User: The target is a DUF3783 domain-containing protein from Eubacteriales.

Target sequence: MELVLYYHPLPLADPSRLRSILAAHGAELRVVSHPQLCRPLGELAGLSGLSVPPSAREYPRPAEPVMVFCGFSRERLDTVLDAFKACGAPAALKAVLTATNQSWSLSRLADELQAERAEIARSLQGGK

Starting nanobody, numbered sequentially along the chain: EVQLVESGGGLVQPGGSLRLSCAASGFTFSNYEMSWVRQAPGKGLEWVATINDNGGSTDYVDSVKGRFTISRDNAKKSLYLQMNSLRAEDTAVYYCARNTFLRRGGGYRGQGTLVTVSS

Reply: All structures and outcomes here are predictions, with no experimental measurements behind them.

User: What does F101I in CDR3 do?

Reply: It is expected to reduce affinity sharply. The binder's Phe101 nestles against target Ala95, Trp104, Leu109, Glu112, Leu113 and Glu116, while its backbone hydrogen-bonds to Val96 and Glu116. With isoleucine, no reliable binding arrangement emerges, suggesting that a smaller, branched side chain cannot replace the ring.

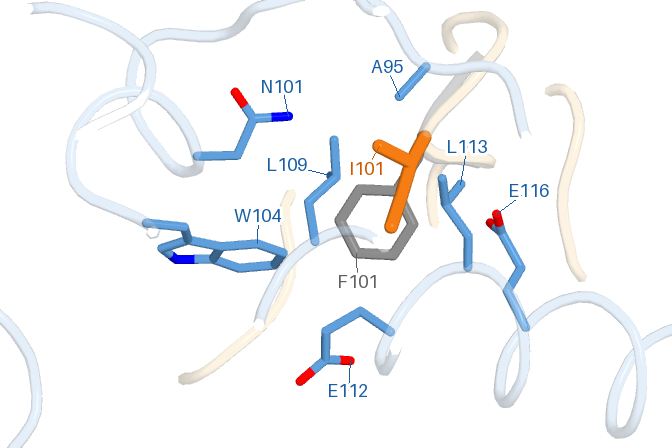
F101I is shown with the old side chain gray, the new one orange and target residues, including Ala95, Trp104 and Leu113, blue. Here and below, any dashes link polar atoms that lie close in one sampled model; a bond that most other predictions lack is treated as absent in the text.

User: What about R98Q with Y108W, both in CDR3?

Reply: This variant is a poorer predicted binder than the starting design. Originally, Arg98 forms a salt bridge with target Glu119, and Tyr108 rests against Glu119 and Ser123. The variant cannot be placed with confidence. Losing the positive charge may matter, but so may the bulkier ring.

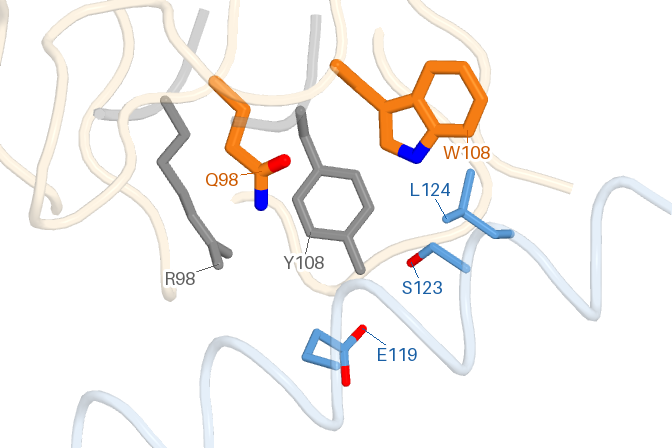
R98Q and Y108W appear with target Glu119, Ser123 and Leu124.

User: And R103N with R104S, in the same loop?

Reply: The modelled interaction gets much weaker. The binder's Arg103 pairs with target Asp78, whereas Arg104 sits near the like-charged target Arg74. Replacing both leaves the complex uncertain. Perhaps losing the salt bridge outweighs any relief from repulsion.

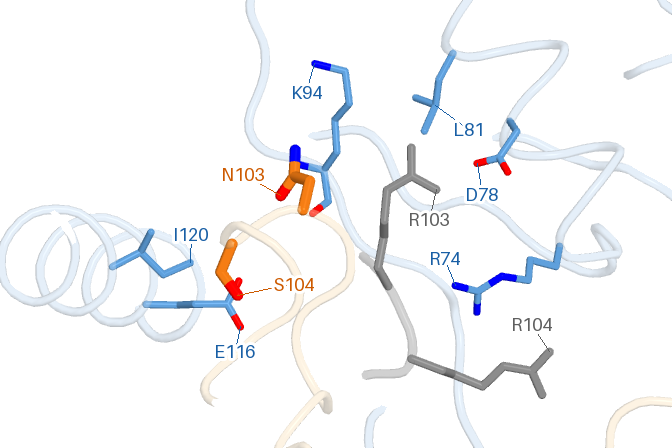
The R103N and R104S variant is overlaid on the earlier design's pose, with target residues including Arg74 and Asp78.

User: How do N52S and D53G in CDR2 fare?

Reply: Together they are expected to enhance affinity, and this becomes the best design so far. Asn52 and Asp53 only graze the target's loop residue Thr100. Afterwards, Ser52 brushes target Ala99 and Thr100, and Gly53 makes a backbone hydrogen bond to that threonine, although Tyr108 loses its packing against target Ser123. Glycine's flexibility may allow the new bond, but neither mutation can be credited alone.

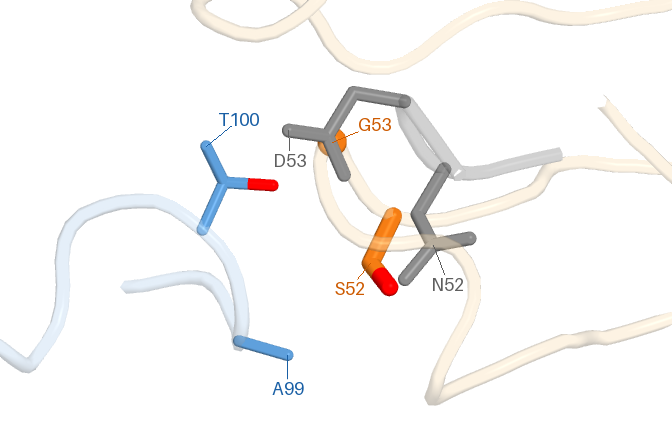
N52S and D53G are shown beside target Ala99 and Thr100.

User: What if that design takes S30Q in CDR1 and R103N in CDR3?

Reply: It underperforms in silico. Ser30 lightly touches target Thr100 and Arg103 bridges to target Asp78, but neither replacement holds a lasting contact. The missing charge pair is the likelier cause, though the two effects are not separated.

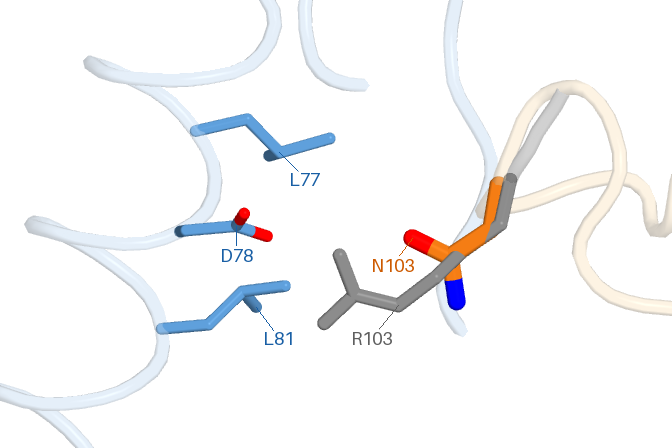
R103N is shown with target Leu77, Asp78 and Leu81.

User: What about S57M in CDR2 with T100N in CDR3?

Reply: This is expected to be a weaker binder than the best design so far. Met57 lies against target Ala99, which serine only skims. The binder's Thr100 packs against target Glu116, which asparagine hardly reaches. One contact grows as another fades, and either mutation could be responsible.

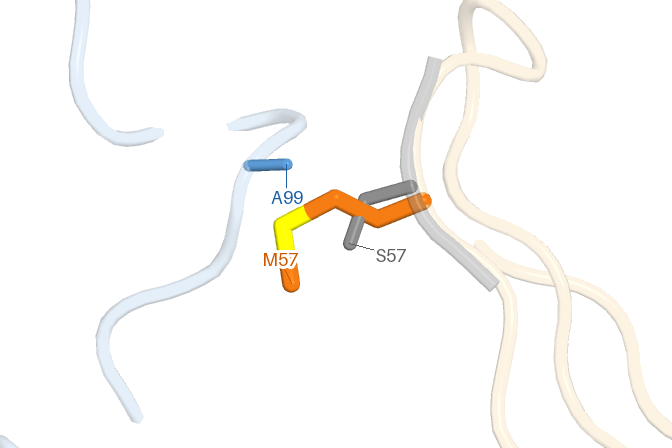
S57M appears next to target Ala99.

User: And T100S alone?

Reply: Predicted affinity is about the same, and the binder keeps threonine. Serine also gives up most of the contact with target Glu116, so that packing seems to contribute little and probably does not explain the previous result by itself.

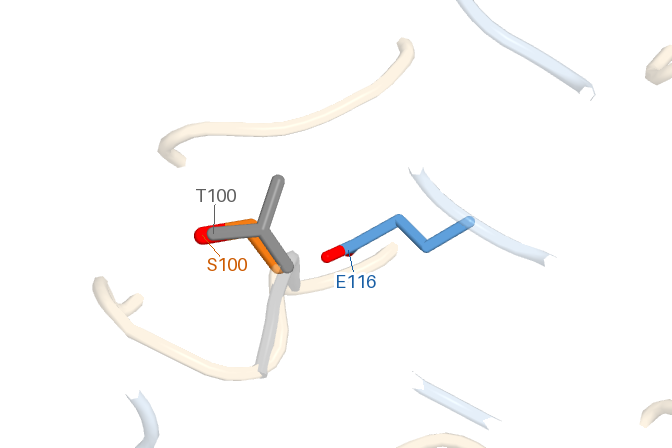
T100S is shown beside target Glu116.

User: What happens with R98N and Y108N in CDR3?

Reply: The variant is a far poorer predicted binder. Arg98 and Tyr108 both engage target Glu119, by charge and by packing respectively, and with two asparagines the nanobody finds no dependable placement. Short, neutral side chains probably cannot supply either interaction.

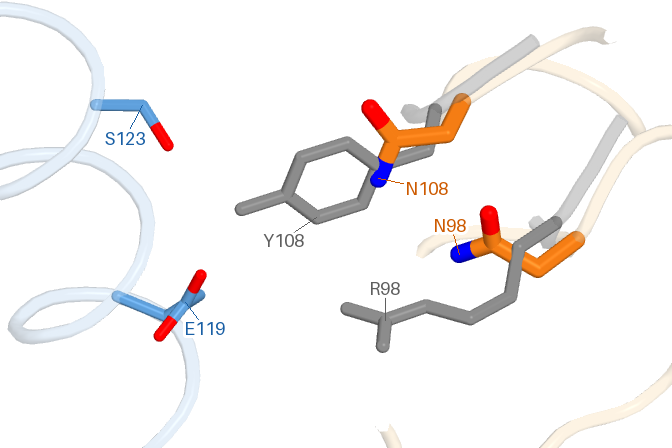
R98N and Y108N are drawn with target Glu119 and Ser123.

User: What does Y108F do on its own?

Reply: The modelled interaction gets stronger, so Y108F joins N52S and D53G in the best design so far. Tyr108 leans on target Glu119, while Phe108 lies against both Glu119 and Ser123. Removing the hydroxyl may let the ring settle more closely.

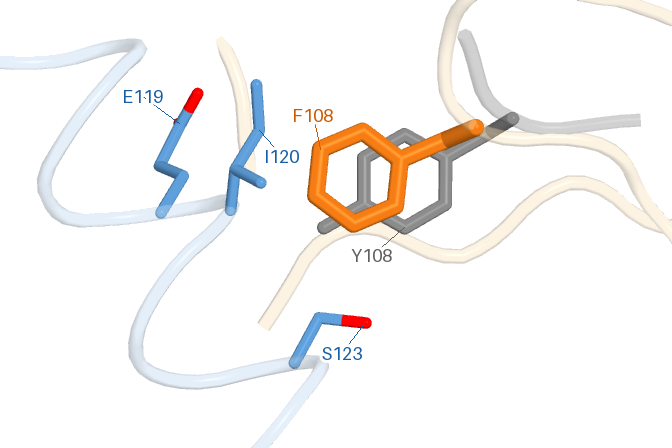
Y108F appears with target Glu119, Ile120 and Ser123.

User: How about E33Y in CDR1?

Reply: It is expected to reduce affinity. Glu33 fits against target Thr98 and Thr100, hydrogen-bonding to the latter's side chain and backbone, whereas tyrosine merely brushes Thr100. Gly53 also loses its hydrogen bond, and Phe108 its packing against target Glu119. The binder's Thr100 and Phe101 gain packing against target Glu116 and Leu109 respectively, apparently too little to compensate.

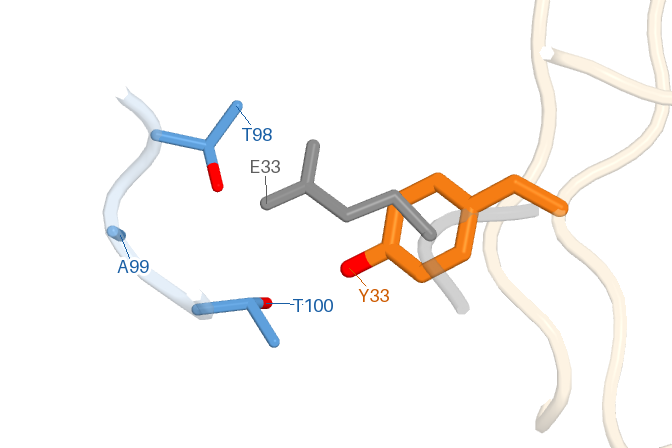
E33Y is shown with target Thr98, Ala99 and Thr100.

User: And N99D in CDR3?

Reply: This variant outperforms the best design so far in silico and takes its place. Both asparagine and aspartate make only glancing contact with target Glu116, and the binder's Arg103 now lies near the like-charged target Arg74. These contacts do not explain the gain.

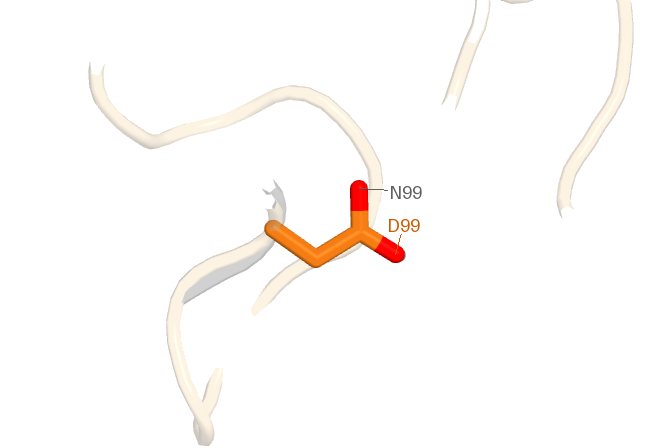
N99D is shown with no target residue close enough to draw.

User: What does S30G in CDR1 do?

Reply: The modelled interaction is essentially unchanged, so Ser30 stays. Serine and glycine each just graze target Thr100, which suggests that this side chain adds little.

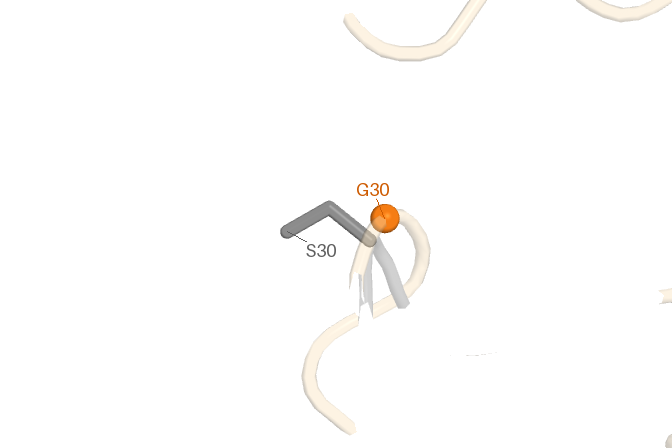
S30G appears alone, as no target residue is near enough to include.

User: What about E33I in that loop?

Reply: This is expected to be a much weaker binder. Glu33 hydrogen-bonds to target Thr98 and Thr100, while isoleucine scarcely meets Thr98. The bonds from Asn31 to target Arg108 and from Gly53 to target Thr100 also disappear, although Leu102 gains packing against target Phe69. As with tyrosine, the likely problem is losing a carboxylate suited to the target loop's hydroxyls and backbone.

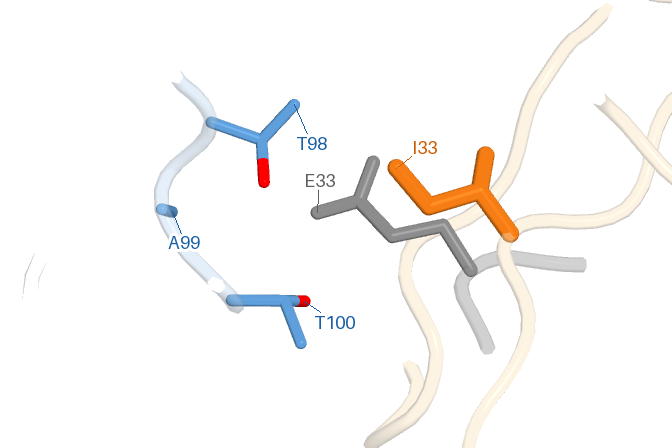
E33I is drawn beside target Thr98, Ala99 and Thr100.

User: How does R103I in CDR3 fare?

Reply: It underperforms in silico. Isoleucine packs against target Arg74 and removes the like-charge encounter there, but gives up the salt bridge to target Asp78. Together with the variants containing R103N, this suggests that the bridge is worth the nearby repulsion.

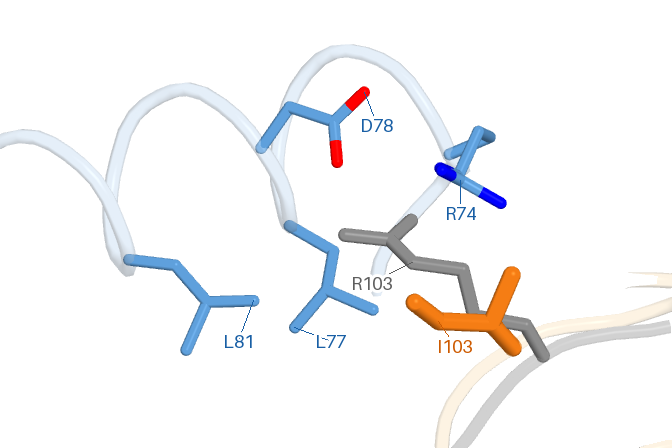
R103I is shown with target Arg74, Leu77, Asp78 and Leu81.

User: And F101Y in CDR3?

Reply: The modelled interaction gets weaker. Tyrosine retains phenylalanine's packing and backbone bonds and adds a hydrogen bond to target Glu112, but the binder's Asn31 no longer rests on target Trp104. The hydroxyl may be costly to bury or may disturb its neighbours, though the contacts do not settle this.

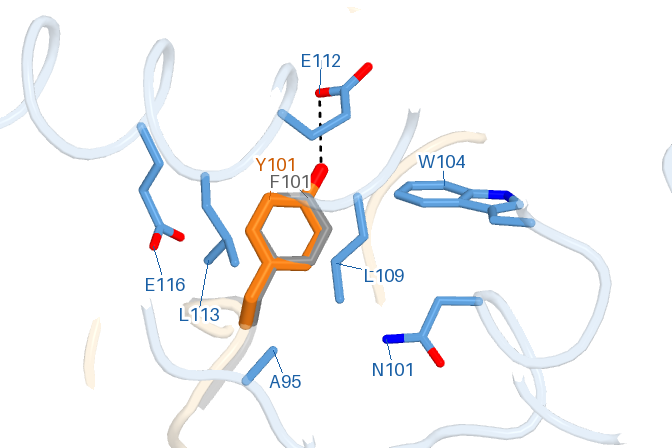
F101Y appears among target residues including Trp104, Glu112 and Glu116.

User: Which design is best overall?

Reply: The one carrying N52S, D53G, N99D and Y108F. It is a far better predicted binder than the starting nanobody, with a confidently modelled interface.

Its sequence: EVQLVESGGGLVQPGGSLRLSCAASGFTFSNYEMSWVRQAPGKGLEWVATISGNGGSTDYVDSVKGRFTISRDNAKKSLYLQMNSLRAEDTAVYYCARDTFLRRGGGFRGQGTLVTVSS

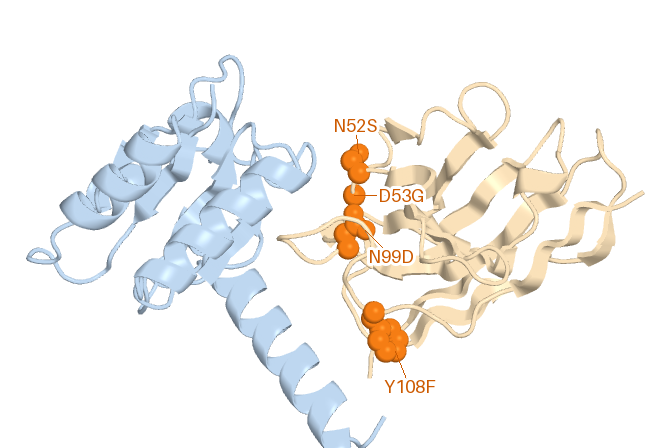
The whole final complex shows the target in pale blue, the binder in pale orange and the side chains that differ from the start as orange spheres.

User: What does this target want from a binder?

Reply: The predictions favor a hydrophobic centre in CDR3. Phe101 sits against target Ala95, Trp104, Glu112, Leu113 and Glu116 and pairs its backbone with Val96, while Leu102 meets target Leu77, Lys94 and Ala95. Around them, the binder's Arg98 and Arg103 supply positive charges for target Glu119 and Asp78.

Polar contacts complete the interface. Glu33 and the Gly53 backbone hydrogen-bond to the target loop spanning Thr98 to Thr100, and Asn31 bonds to target Arg108 and Glu112. The predictions also prefer Ser52 together with Gly53, phenylalanine at binder position 108 and, for unclear reasons, aspartate at 99. They tolerate glycine at binder position 30 and serine at 100.

They disfavor isoleucine or tyrosine in place of either Glu33 or Phe101, and variants that give up either arginine salt bridge.